The target is an arrestin-like N-terminal domain-containing protein from Planctomycetia.

Target sequence: MRGEPEVRVEVTGDRFHPGDEVRGAFVLPGGPPADADSVEVSVLWHTSGKGTEDLGVIHFEDWTAAAGTLPELPNPGTFAVRLPNTPWSYDGTLVKVHWVARVRLRFGASGEVVAEAPFVLAPREPT

Starting minibinder: MNEYLKLLTAESLKKMSYDELQAARRFLIKMLQTTNDPKEIDYIFDQLEIVAKLILEKEEEMEQ

Predicted structure:
């Protein structure tokens, strides 16, 4: 009986400003399962709410069985990306903008594990 | 500030159909990704809150 595959992701820090570099790391503690289909690492923002979520991906890497790149997956792996000016993180009544680093493992017919590390993009305060 | 963005007032949004509100929401999200003006960003978030409320109200009407 196979245990559940596991992924973990973290970022260094939790609050950033436009132009800052976000650095992070991910790990699959047991490695990808034999039937792994893909591992995706991304840094993105999304809205939350009813209907279609808006999504903007500013960093994306993948390793897939289809492309034969899964053996090249670093474990642990690292990533770094420079943040844009907008959109800022936002916590309104009905409208929210979230920033995350995300790792997604797909395997088997319909297996999926997702890990996320949230962070804040906010404007700099004037000096 | 973008001329069309100035026209997306609370009054004008209240007159919009569901499809027009969805188009307004997509426009506001696009502007949010491209603007660097803090006043414009604040306005866009305020209008997004109004649009989100109006869309929710229309969707509730559709479920009756």
């Amino acid at each position: 009986m196979r245990g559940e595959p596991e992924v973990r992701v973290e970022v260094t820090g939790d609050r950033f400003h436009p132009g800052d570099e976000v650095r992070g790391a991910f790990v699959l503690p047991g490695g990808p399962p034999a039937d792994a289909d893909s591992v995706e690492v991304s840094v993105l923002w999304h809205t939350s709410g009813k209907g279609t979520e808006d999504l903007g991906v500013i960093h994306f890497e993948d390793w897939t069985a289809a492309a034969g790149t899964l053996p090249e997956l670093p474990n642990p792996g690292t990533f770094a990306v420079r943040l844009p000016n907008t959109p800022w993180s936002y916590d309104g009544t009905l409208v929210k903008v979230h920033w995350v680093a995300r790792v997604r493992l797909r395997f088997g017919a319909s297996g999926e594990v997702v890990a996320e590390a949230p962070f804040v993009l906010a404007p700099r305060e004037p000096t | 500030m973008n001329e069309y963005l100035k026209l997306l007032t609370a009054e004008s949004l209240k007159k919009m159909s569901y499809d027009e509100l969805q188009a307004a929401r997509r426009f506001l999200i696009k502007m949010l990704q491209t603007t660097n003006d803090p006043k414009e960003i604040d306005y866009i978030f305020d209008q997004l809150e109004i649009v989100a409320k109006l869309i929710l109200e229309k969707e509730e009407e559709m479920e009756q």

Every structure and binding effect described here is computed, not measured.

## Mutant 1: Q33L

We begin in the binder's third helix, where Q33 rests against target W45. With Q33L, predicted binding is greatly reduced, and no reliable pose emerges. Leucine could plausibly pack against a tryptophan, so glutamine's reach or polar tip may matter here.

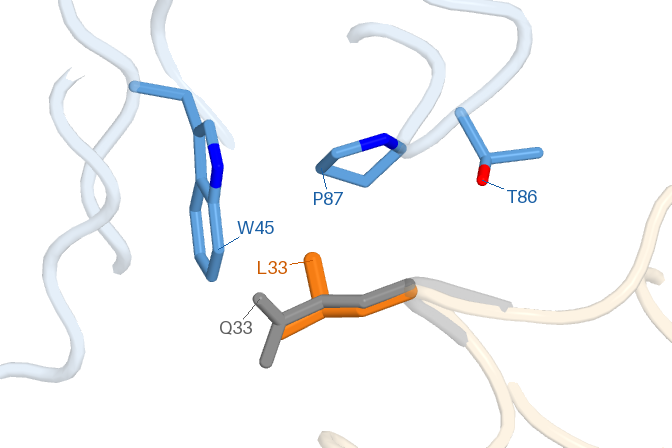
Q33L overlaid on the parent's pose near W45, T86 and P87, with the old side chain gray, the new one orange and target residues blue. The close-ups each come from a single predicted structure, whose polar contacts are dashed; the discussion ignores those that don't recur across predictions.

## Mutant 2: F27W

F27W enlarges an aromatic residue in the same helix that has no consistent target contact. Predicted binding is essentially unchanged. The tryptophan finds no partner either, and we keep the parent.

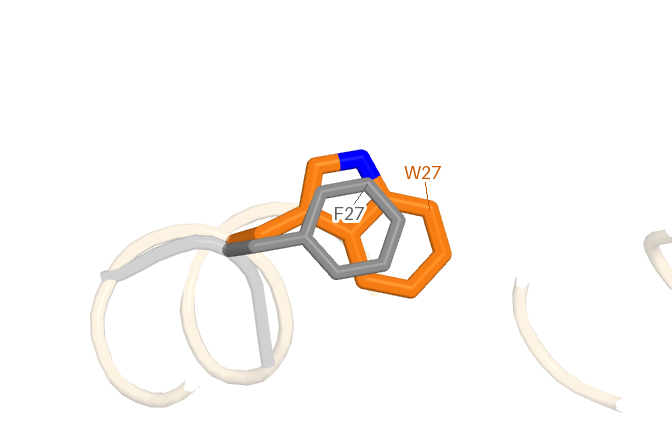
F27W, with no target residue close enough to draw.

## Mutant 3: I41Q and D42P

In the fourth helix, I41 packs against target T86 and W88, while D42 grazes W88. Combining I41Q and D42P leaves predicted binding about level. Q41 keeps the packing and hydrogen-bonds to the backbone of target N85 and W88. P42 meets W88, and binder T35 meets T86. But binder N36 loses its hydrogen bond to N85, so gains and losses may cancel. The parent stays.

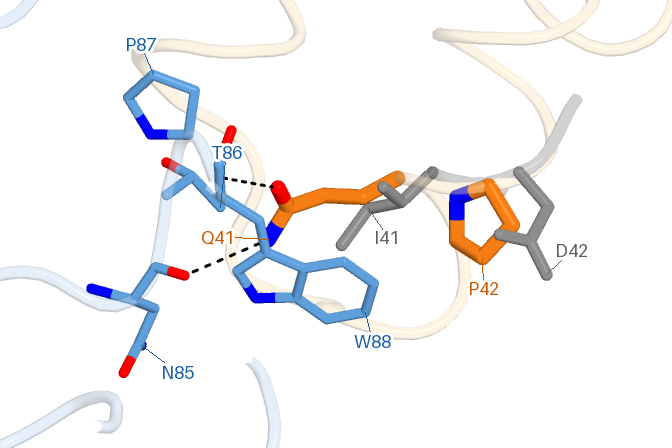
I41Q and D42P beside target N85, T86, P87 and W88.

## Mutant 4: F27W and I41Q

Now F27W, away from the contacts, accompanies I41Q, at the position touching target T86 and W88. The calculation strongly disfavors the pair and gives no dependable pose. Each mutation has appeared in a neutral mutant, and the contacts cannot explain this drop.

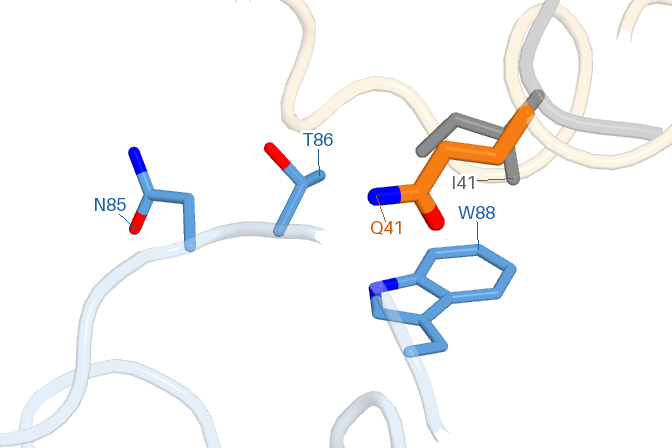
I41Q overlaid on the parent's pose near target N85, T86 and W88.

## Mutant 5: I41Q and L56E

Here I41Q comes with L56E, farther along the fourth helix, where leucine brushes target K50. This mutant is predicted to bind much worse. Q41 again bonds to the W88 backbone and binder T35 reaches T86, but E56 only skims target K50 and L94, forming no salt bridge. A charge beside hydrophobic L94 may be costly, though neither mutation is isolated.

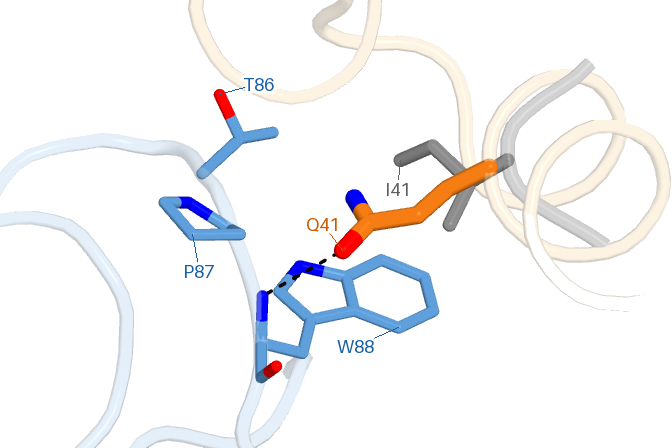
I41Q beside target T86, P87 and W88.

## Mutant 6: D42P

D42P on its own replaces the aspartate that grazes target W88. The calculation shows little difference, so the parent stands. P42 makes no lasting contact, and the bond from binder N36 to target N85 disappears, suggesting that this bond is dispensable.

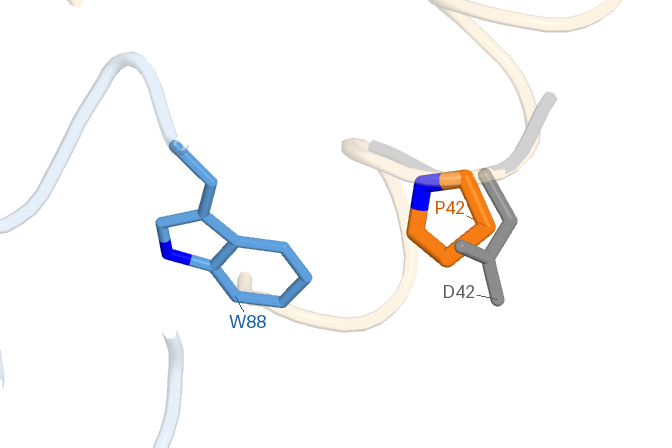
D42P near target W88.

## Mutant 7: A23G and I41Q

A23G alters a third-helix alanine with no regular target contact, while I41Q again changes the neighbor of target T86 and W88. The result is a far poorer predicted binder, with no trustworthy pose. Glycine's flexibility may weaken the helix, but we cannot separate the two mutations.

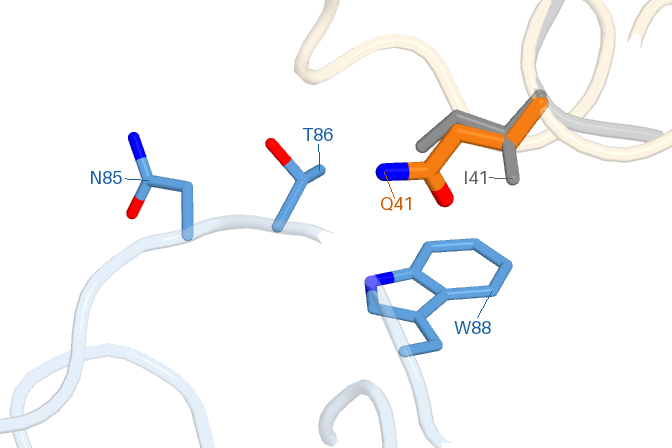
I41Q placed on the parent's pose beside target N85, T86 and W88.

## Mutant 8: R25Q

R25Q changes the third-helix arginine that forms a salt bridge with target D54. Predicted binding falls sharply, and the binder's placement becomes uncertain. Glutamine is shorter and uncharged, so the lost charge pairing is the likely cause.

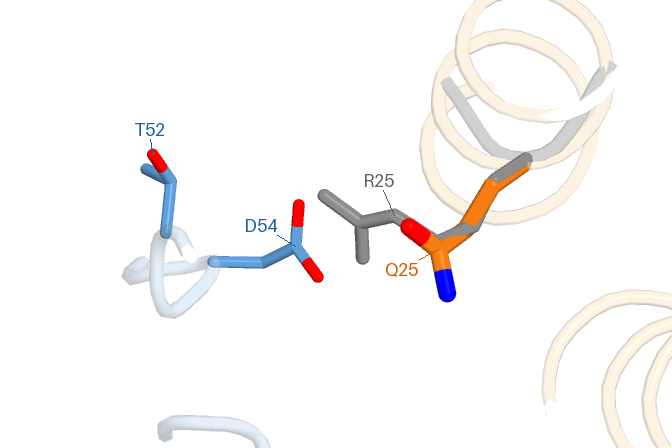
R25Q overlaid on the parent's pose near target T52 and D54.

## Mutant 9: I29R and Q33V

I29R and Q33V replace the third-helix residues lying against target D54 and W45, respectively. The pair is heavily disfavored by the calculation. The binder adopts a different pose: R29 forms salt bridges with target E10 and D14, while V33 meets T12, R23 and G24. These contacts apparently cannot make up for the original ones.

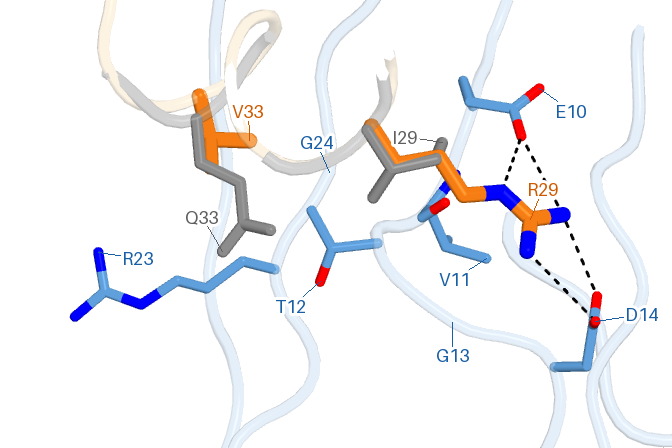
I29R and Q33V, with the old binder laid onto the new pose near target E10, T12, D14, R23 and G24.

## Mutant 10: L7A and T34V

L7A shortens a first-helix residue with no stable target contact. T34V swaps a hydroxyl for a methyl in the third helix, where threonine lightly touches target T86. Predicted binding is improved, and this becomes the parent. A7 still lacks a partner and V34 still only brushes T86, so the contacts neither explain the gain nor credit either mutation.

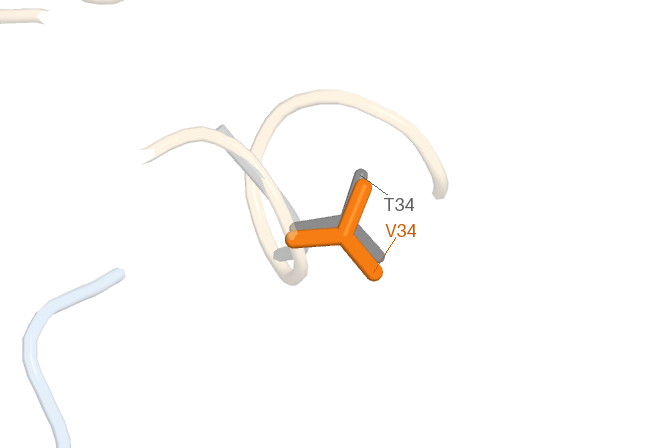
T34V, with no target residue near enough to show.

## Mutant 11: P38N

P38N changes a proline early in the fourth helix that lies against target W88. The calculation favors it, and we carry it forward. N38 keeps that contact and binder F45 now reaches W88 too, although N36 loses its bond to target N85. Removing the rigid proline may let the helix settle more closely around the tryptophan.

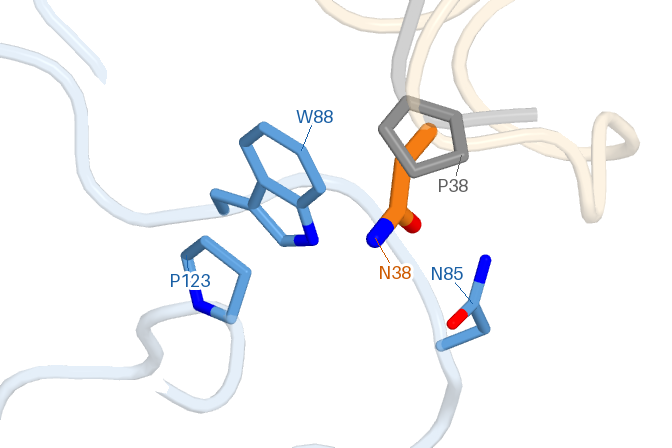
P38N beside target N85, W88 and P123.

## Mutant 12: I41Q and D42Y

On this new parent, I41Q replaces the isoleucine against target T86 and W88, and D42Y replaces the aspartate at the edge of W88. The mutant is predicted to bind better and becomes the parent. Q41 adds a hydrogen bond to the W88 backbone, and Y42 packs on W88. Binder T35 now touches T86, and Q33 gains a backbone hydrogen bond to it.

An aromatic ring plausibly suits tryptophan better than a carboxylate does. Q41's bond also appeared in mutants with no predicted gain, so it seems insufficient by itself, but neither mutation is tested alone.

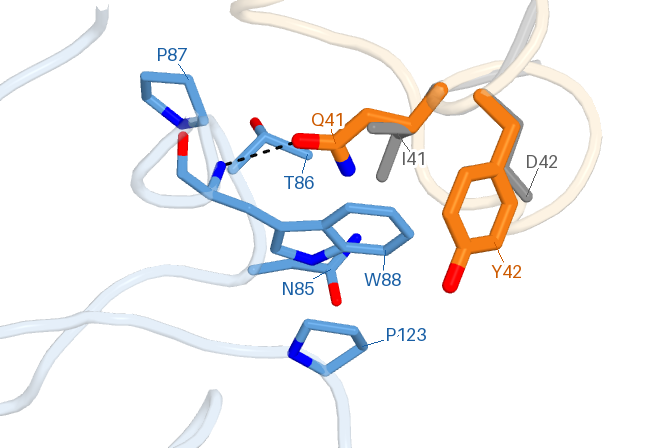
I41Q and D42Y beside target N85, T86, P87, W88 and P123.

## Mutant 13: T35F and L48F

T35F enlarges a loop residue resting on target T86, and L48F enlarges a fourth-helix residue that skims V95. Together they make a much poorer predicted binder. F35 lies against target N85, F48 packs on V95, and binder V34 gains a backbone bond to T86. However, binder L32 loses P87 and F45 loses V97. The extra bulk may displace established packing.

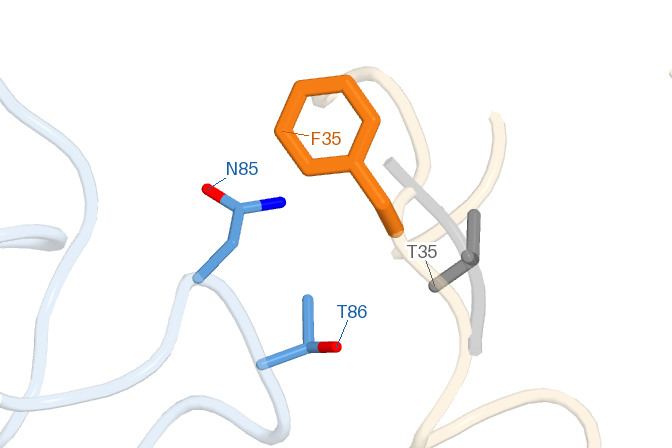
T35F near target N85 and T86.

## Mutant 14: I29V and Q41M

I29V trims the side chain against target D54, while Q41M replaces the glutamine bonded to the W88 backbone. Predicted binding is reduced by a wide margin. V29 still touches D54, and M41 packs on T86, P87 and W88, but the hydrogen bond is gone and binder F45 loses W88. Those losses may be responsible, though the smaller valine could contribute.

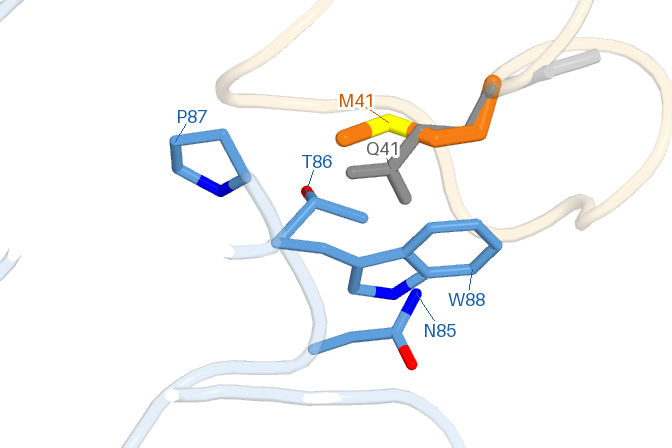
Q41M beside target N85, T86, P87 and W88.

## Mutant 15: Q33E and L48F

Q33 packs on target W45 and makes a backbone bond to T86, while L48 grazes V95. With Q33E and L48F, the binder is predicted to bind far worse. E33 keeps those contacts and F48 packs on V95, so the contacts offer no clear explanation. Charge beside W45 could be unfavorable, or the phenylalanine, shared with mutant 13, could be too large.

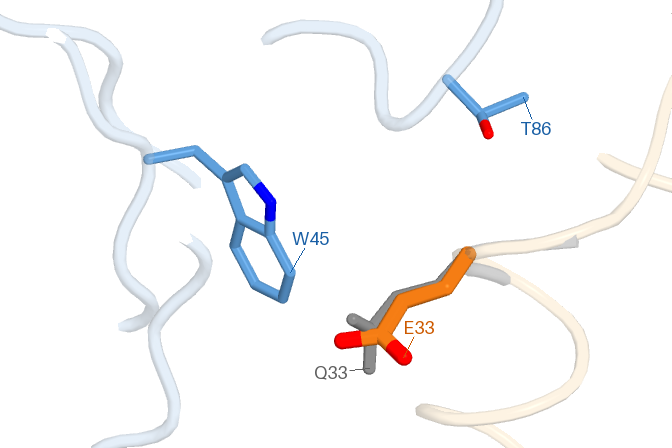
Q33E near target W45 and T86.

## Mutant 16: L32T and E49L

L32T changes a third-helix residue that packs on target P87 and makes a backbone bond to T86. E49L replaces a fourth-helix glutamate that lies against target Y90 and G92 and hydrogen-bonds to the backbone of T93, L94 and V95. The calculation strongly disfavors this mutant, and no credible pose remains. Leucine's side chain cannot accept those bonds, and threonine offers P87 less hydrophobic surface. Either could matter.

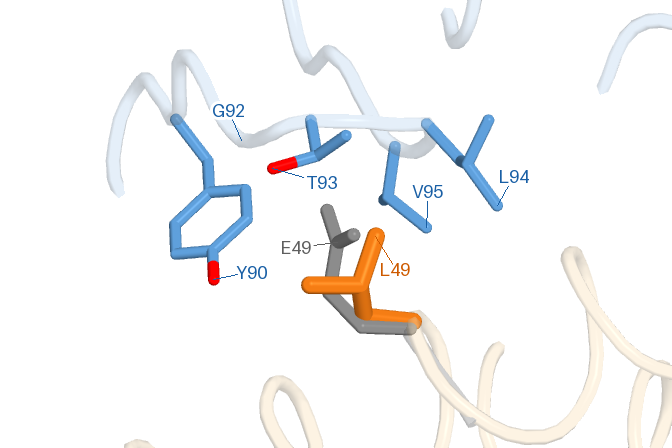
E49L overlaid on the parent's pose near target Y90, G92, T93, L94 and V95.

## What this target wants

The best design is mutant 12, carrying L7A, T34V, P38N, I41Q and D42Y. It is predicted to bind far better than the start, with a confidently modelled interface.

Final sequence: MNEYLKALTAESLKKMSYDELQAARRFLIKMLQVTNDNKEQYYIFDQLEIVAKLILEKEEEMEQ

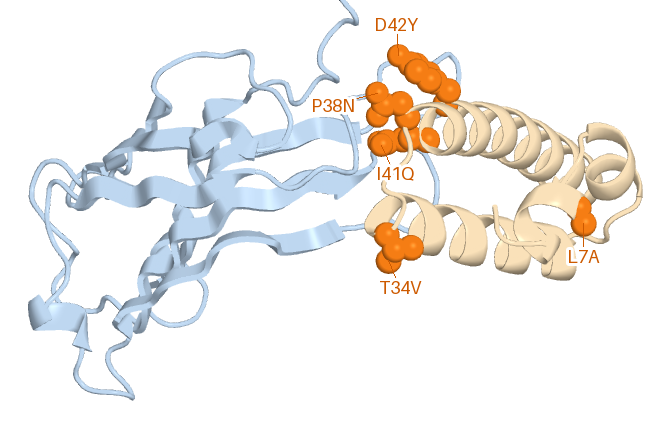
The final complex, with the target pale blue, the binder pale orange and side chains that differ from the start as orange spheres.

On the third helix, the predictions favor positively charged R25 opposite target D54, and glutamine at position 33 against W45. Hydrophobic I29 and L32 cover D54 and P87, though neither is changed alone.

On the fourth helix, they favor surrounding target W88 with N38, hydrogen-bonding Q41, and aromatic Y42 and F45. Binder E49 supplies a carboxylate for the target backbone from T93 to V95. Binder A52, K53 and L56 pack on L94, and E59 pairs with K50, although these roles rest mostly on modelled contacts.

The calculations argue against neutralizing R25 or putting leucine at position 33. Less certainly, since these mutations come in pairs, they discourage bulk at 35 and 48, negative charge at 33 and 56, glycine at 23, and hydrophobic replacements for Q41 or E49.